The target was a Panacea domain-containing protein from Bacillales, modelled with this sequence: MTLNKNGRFNASEVAAYIVQKFNEKGMYLDHLKLQKILYFITLDWVREYGEYPYKQATEMWKLGPVVRSVYSEYRTNGYSQIVEQPTTLIVNNDGMRFGKHEVANFDLPESALVDKVISKYGEMNSFDLVDITHDHSPWKRKEEDIRSGVSNIEYTFDDYQEAINELKW

The starting binder was a nanobody, numbered sequentially along its chain: EVQLVESGGGQVETGGSLRLSCQASGSGFSLYIAAWFRQRPGKEREFVATISSDGRYATYGSSVKGRFTISRDNAKSTVYLQMNSLKPEDTAVYYCYAATLEEYSWGQGTQVTVSS

A model of the two together, with the target as the first chain:
């Protein structure tokens, strides 16, 4: 797993923000949709700022992009509604604790960007979101490897730039 | 990994009803999100309905909302599609689908034909 050490946030902090926002809006969120929303946030963030929003890499899985650490934290929810972020083992330079990640504290332009992504994709069904990610050239180019079980295929910065050019506005 | 087998397809008159069933085998079906897709003659496969793994939340394609109901019985490892007020444009092969982030399965499909 390649970490993006220049990202300002932890992916779990962004995931916590997504969960909070879906709850505020009364919208349905499952783990499949959560991972896709994280990916679309990354695309818009890279487009706007030229940098990663969070430290963790995104991998290419059979059902599209996944941040592995977020996957591990949310797997106990299955694919039912996510009503709150999970309590999980948090490891940092200060040690280990069992708790909840902080909710990402975006400044106003950042929250406007993230909220726009949530509004654009949040009410789509999860399989339509997967299909969008499968149609993006980076994933499509790797499809045979992914379906044959090759693991640890990560999106590169160039992959994100390519996918950004394929977004439908 | 799960295997899916659809049943309940057939011919019905406009305005009629059918109930499709999808029997899952293998382990862990209750951990999967489930869905129905369909492929109408000359069209690409399209989304019909999806249901959360615990069965509490369902979403529908706009062309079937209000007429079709997806449900599941995890104790029987079964997903259903109740189709009411059927129209000729509902004629299609209907596919059951189940997925997690790691894996997915398609059924082989069942034909639904709605006659005038």
């Amino acid at each position: 797993m390649t970490l993006n050490k220049n990202g300002r946030f932890n992916a779990s902090e962004v995931a916590a923000y997504i969960v909070q926002k879906f709850n505020e809006k009364g919208m349905y969120l499952d783990h499949l949709k959560l991972q896709k929303i994280l990916y679309f946030i990354t695309l818009d963030w890279v487009r706007e700022y030229g940098e990663y929003p969070y430290k963790q890499a995104t991998e290419m899985w059979k059902l599209g992009p996944v941040v592995r650490s977020v996957y591990s934290e949310y797997r106990t929810n299955g694919y039912s509604q996510i009503v709150e972020q999970p309590t999980t083992l948090i490891v940092n330079n200060d040690g280990m604790r069992f708790g909840k990640h902080e909710v990402a504290n975006f400044d106003l332009p950042e929250s406007a960007l993230v909220d726009k992504v949530i509004s654009k994709y949040g009410e789509m069904n999860s399989f339509d979101l997967v299909d969008i990610t499968h149609d993006h050239s980076p994933w499509k180019r790797k499809e045979e490897d992914i379906r044959s079980g090759v693991s640890n295929i990560e999106y590169t910065f160039d992959d994100y730039q390519e996918a950004i050019n394929e977004l439908k506005w | 990994e799960v295997q899916l087998v659809e049943s309940g397809g057939g011919q019905v008159e406009t305005g009629g009803s059918l109930r499709l069933s999808c029997q899952a085998s293998g382990s862990g079906f209750s951990l999967y999100i489930a869905a129905w897709f369909r492929q109408r003659p000359g069209k690409e496969r399209e989304f019909v309905a999806t249901i959360s793994s615990d069965g509490r939340y369902a979403t529908y394609g706009s062309s079937v909302k209000g007429r079709f109901t997806i449900s599941r019985d995890n104790a029987k490892s079964t997903v259903y599609l109740q189709m009411n007020s059927l129209k000729p444009e509902d004629t299609a092969v209907y596919y059951c689908y189940a997925a997690t982030l790691e894996e997915y399965s398609w059924g082989q499909g069942t034909q639904v034909t709605v006659s005038s």

All structures and binding effects described here were predicted rather than measured, and they may be mistaken.

The first mutant was T50V/A99W. Binder T50 lay against target F127, and binder A99 touched both L63 and F127 of the target. Predicted binding was far weaker than for the starting design, which remained the reference. No reliable bound structure emerged. Tryptophan may have been too bulky for the space around alanine, although the loss of the threonine hydroxyl could also have mattered.

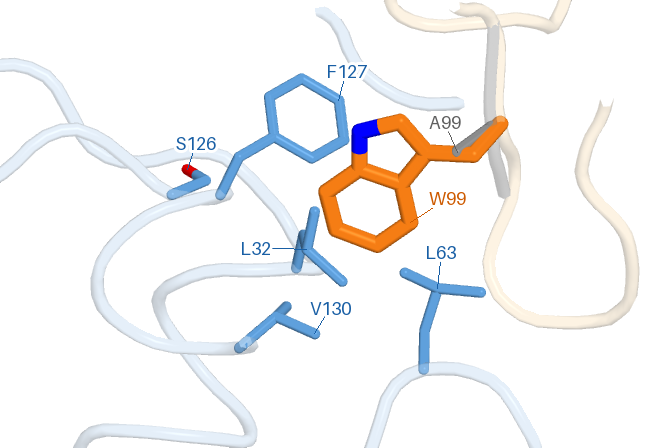
A99W is overlaid on the reference pose near target L63 and F127, with the old side chain gray, the new one orange and target residues blue. Throughout, dashed lines are the polar contacts of just the one model drawn; the description keeps to bonds found in a majority of the models.

S53D/Y57R altered the nanobody's CDR2 loop, where S53 hydrogen-bonded to target Y79 and S80, and Y57 rested on target Y28 and Q81, also hydrogen-bonding to the latter. The predicted effect was strongly negative, and the binder could not be placed with confidence. New charges may have been costly where neutral groups had fitted closely.

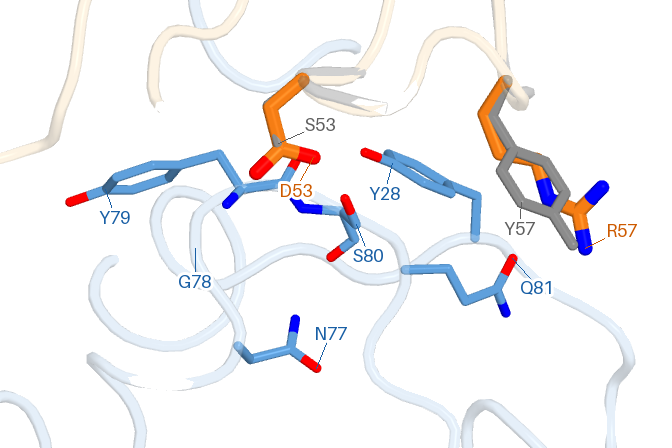
S53D/Y57R is overlaid on the reference pose beside target Y28, Y79, S80 and Q81.

A34P changed a CDR1 alanine that only grazed target F127. Predicted binding was essentially unchanged, and the mutation was not kept. Proline stayed equally peripheral. Binder I33 gained contact with target L32 and Y79, while CDR2 lost some hydrogen bonding to target Y79 and S80, so gains and losses may have cancelled.

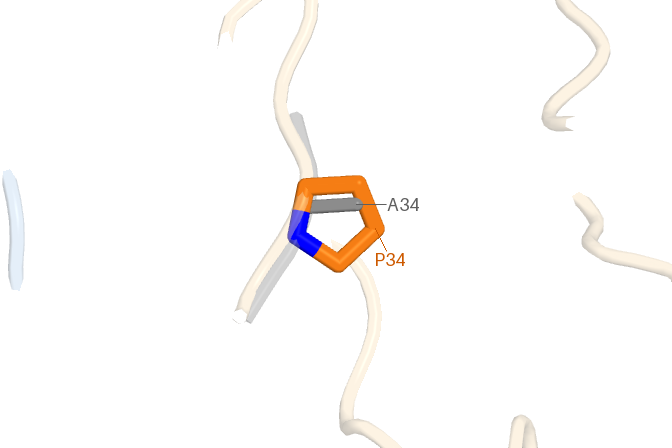
A34P is shown with no target residue near enough to be drawn.

In S52H/S53T, adjacent CDR2 serines were replaced: S52, which touched target Y28, and S53, which bonded to target Y79 and S80. This mutant was a much poorer predicted binder, with no dependable binding geometry. Either larger side chain might have held the loop too far from the target backbone.

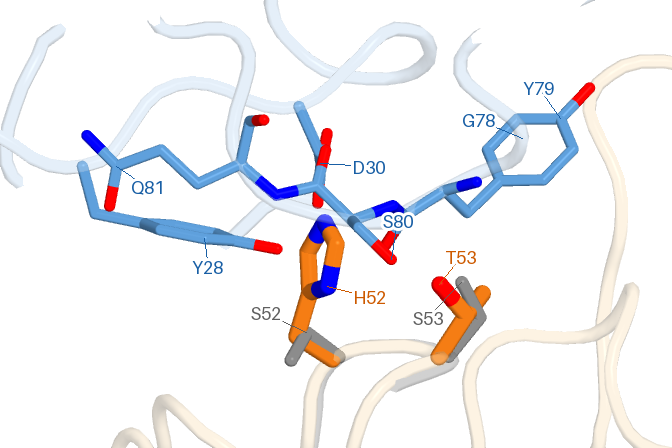
S52H/S53T is superimposed on the reference pose near target Y28, Y79 and S80.

S53L/L101M changed the serine beside target Y79 together with a CDR3 leucine. Binder L101 was nested among target H31, L32, Q35, W61, V66, Y71 and Y79, and its backbone hydrogen-bonded to Y79. The pair was expected to reduce affinity sharply. The new contacts were uncertain, but removing the serine hydroxyl or putting flexible methionine into a leucine-shaped pocket could have been responsible.

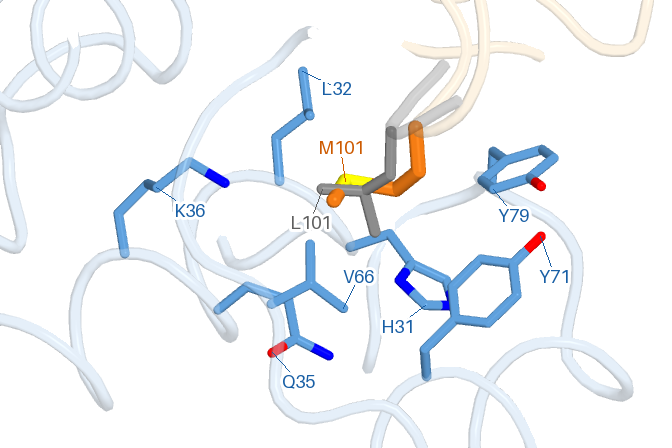
L101M is shown with target residues including H31, L32, Q35 and Y71.

I33P/E102Q replaced a CDR1 isoleucine touching target F127 and a CDR3 glutamate that lay against target W61 and Y71, hydrogen-bonding to the tyrosine. Predicted binding was much weaker, and the complex was poorly defined. Proline may have distorted CDR1, or neutral glutamine may have accepted the hydrogen bond less well.

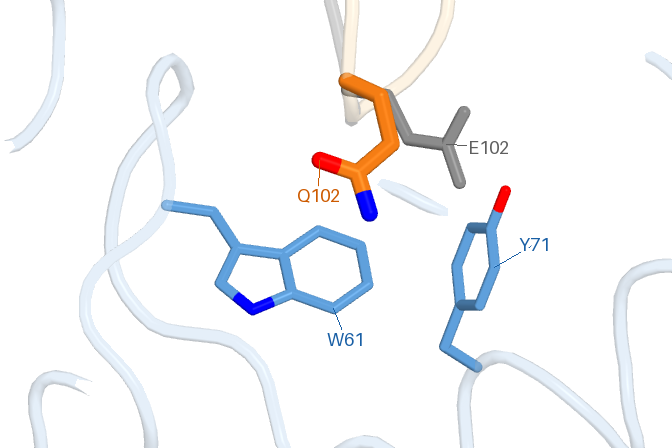
E102Q is shown beside target W61 and Y71.

L101I exchanged the binder's pocket leucine, surrounded by target L32, W61, Y71 and their neighbours, for its isomer. The predicted effect was large and negative, leaving no trustworthy pose. Because size and hydrophobicity were conserved, the pocket probably discriminated by shape: isoleucine branches closer to the backbone.

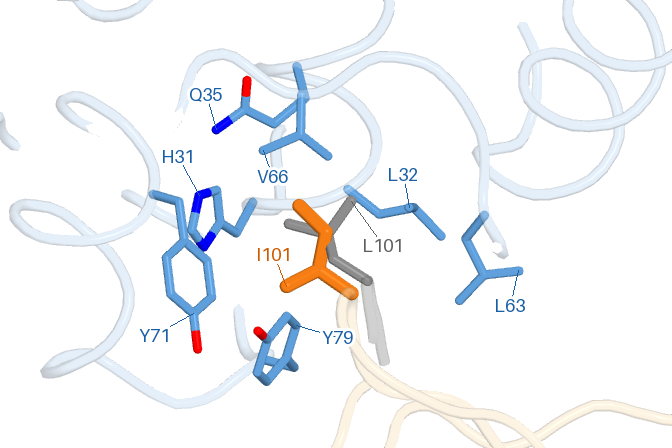
L101I is shown among target residues including L32, V66, Y71 and Y79.

S53N/L101F again altered the serine bonded to target Y79 and S80 and the leucine in the pocket. It was a far poorer predicted binder and gave no convincing complex. Asparagine can still hydrogen-bond and phenylalanine is still hydrophobic, but either may have been too large for its site.

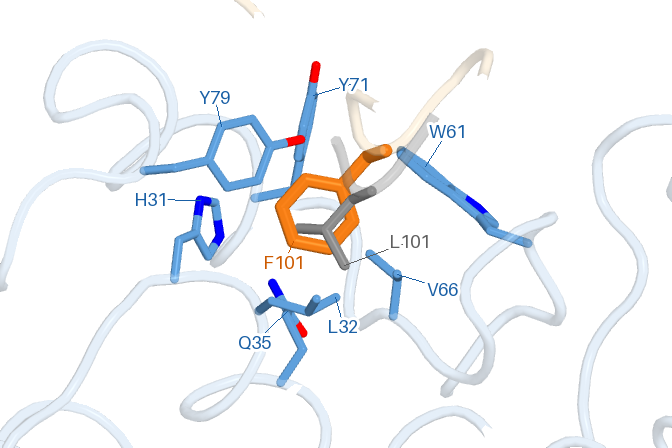
L101F is shown with target residues including H31, W61, Y71 and Y79.

T50E/E103G replaced the CDR2 threonine lying against target F127 and a CDR3 glutamate that merely brushed target K62 and L63. Predicted binding was stronger, and this mutant became the reference. Binder E50 kept the contact with target F127 and hydrogen-bonded to its backbone, despite approaching the like-charged target D30. Binder G103 remained marginal, and the backbone of binder D54 lost its bond to target S80. The new hydrogen bond plausibly helped, but neither mutation was tested alone.

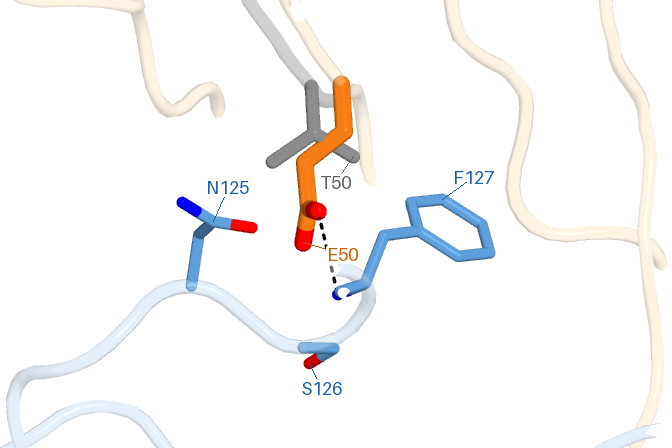
T50E is shown beside target N125, S126 and F127.

Y97F removed the hydroxyl from a CDR3 tyrosine that rested on target F127. The mutation was expected to reduce affinity and was not retained. Phenylalanine still met F127, so the contacts did not explain the loss.

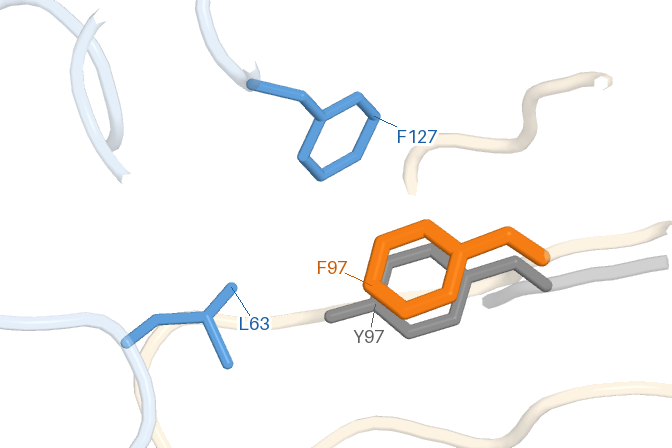
Y97F is shown near target L63 and F127.

T100N changed a CDR3 threonine in contact with target Y79. The predicted effect was positive, and N100 joined E50 and G103 in the reference. Asparagine still lay against Y79, while binder L101 lost contact with target V66, and binder E102 with target W61. These changes offered no clear explanation, though asparagine may have suited the loop's conformation better.

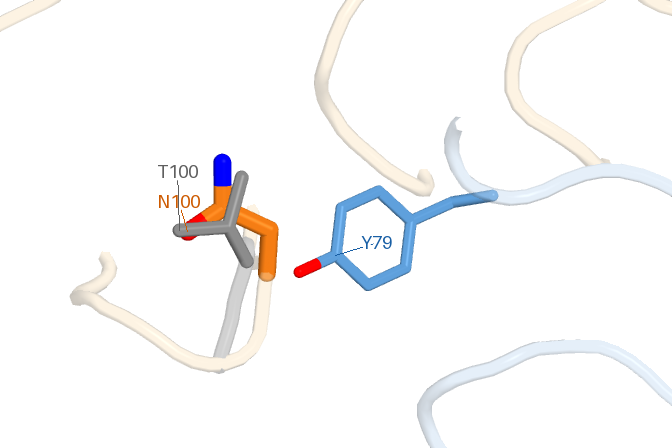
T100N is shown next to target Y79.

S53M/A99V replaced the serine hydrogen-bonded to the backbone of target Y79 and the alanine touching target L63 and F127. Predicted binding was far weaker, with no well-defined complex. Both positions may have lacked room for larger side chains, a reading consistent with the earlier mutants at each.

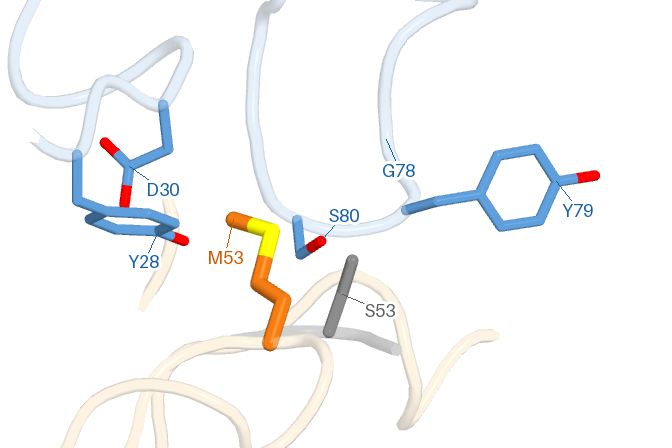
S53M is shown near target Y28, G78, Y79 and S80.

L101F was then made alone, at a stage when the leucine touched target H31, L32, Q35, W61, Y71 and Y79. The mutant was a much poorer predicted binder and could not be reliably positioned. Phenylalanine was thus unfavorable even with binder S53 intact, again suggesting a pocket that required a particular shape.

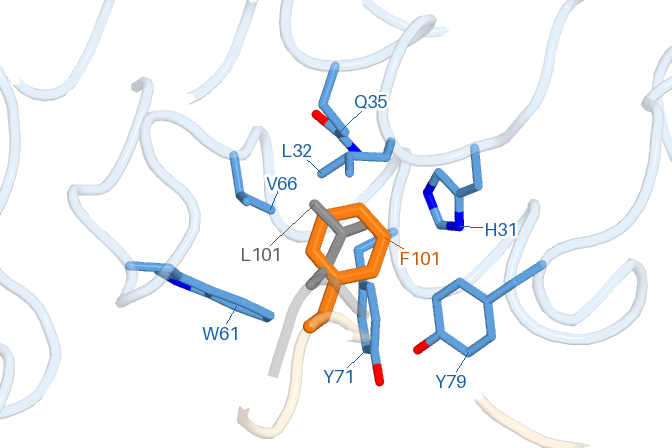
L101F is shown among target residues including L32, Q35, W61 and Y79.

Y57K put lysine in place of the CDR2 tyrosine resting on target Y28. This was expected to reduce affinity greatly. Lysine still reached Y28, but a flexible, charged chain probably made a poor substitute for a broad aromatic face, as may also have been true of arginine earlier.

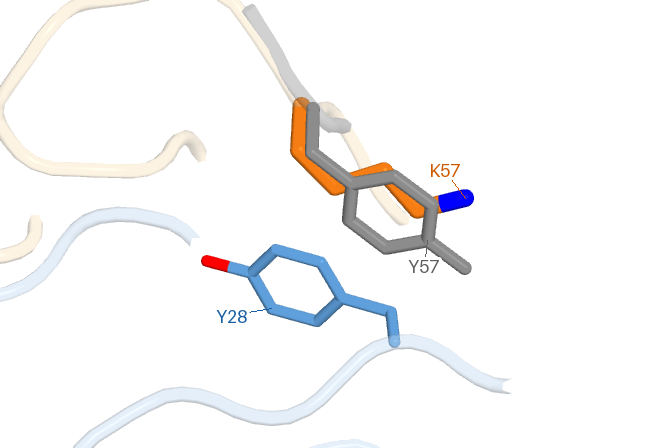
Y57K is shown beside target Y28.

Y97W enlarged the CDR3 aromatic residue that lay against target F127. The mutant was a better predicted binder and became the reference. Tryptophan touched both S126 and F127 of the target, and nearby packing shifted: binder W106 gained contact with F127, binder I33 and A35 lost it, and binder E50 moved its packing from F127 to S126. The broader ring probably covered this patch better. Tryptophan also shares with tyrosine a polar group that phenylalanine lacks, although no hydrogen bond to the target was seen.

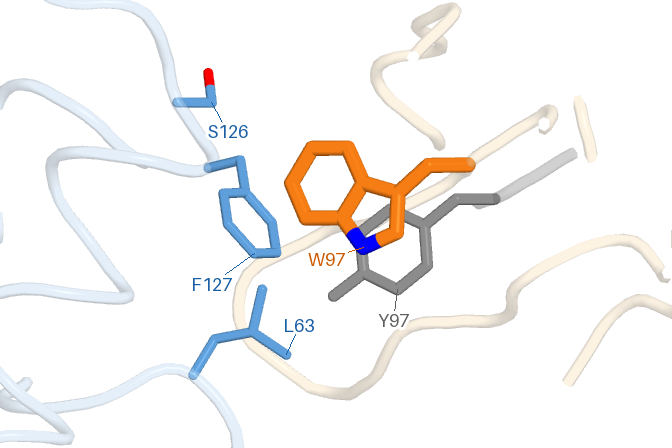
Y97W is shown with target L63, S126 and F127.

The best design, T50E/Y97W/T100N/E103G, was a far better predicted binder than the starting nanobody and had a confidently modelled interface. Its sequence was: EVQLVESGGGQVETGGSLRLSCQASGSGFSLYIAAWFRQRPGKEREFVAEISSDGRYATYGSSVKGRFTISRDNAKSTVYLQMNSLKPEDTAVYYCWAANLEGYSWGQGTQVTVSS

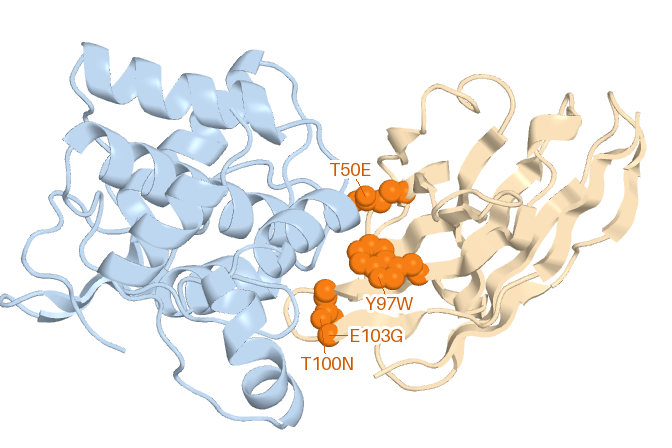
The final complex is shown with the target pale blue, the binder pale orange and the side chains that differ from the start as orange spheres.

Taken together, the predictions favored a binder that engaged three parts of this target. The pocket lined by target L32, W61, Y71 and Y79 preferred leucine at binder position 101, with asparagine rather than threonine beside it at 100. The surface formed by target Y28, Y79 and S80 suited an aromatic residue at binder position 57 and apparently a small, hydrogen-bonding serine at 53, although S53 was never mutated alone. The patch at target S126 and F127 favored tryptophan at binder position 97, supported by framework F37 and W106. A glutamate at binder position 50 hydrogen-bonded to the target backbone there, but its benefit was seen only together with G103.

The predictions argued against isoleucine or phenylalanine at binder position 101, lysine at 57 and phenylalanine at 97. On the weaker evidence of double mutants, they also discouraged larger side chains at 52, 53 and 99, and the combination of proline at 33 with glutamine at 102.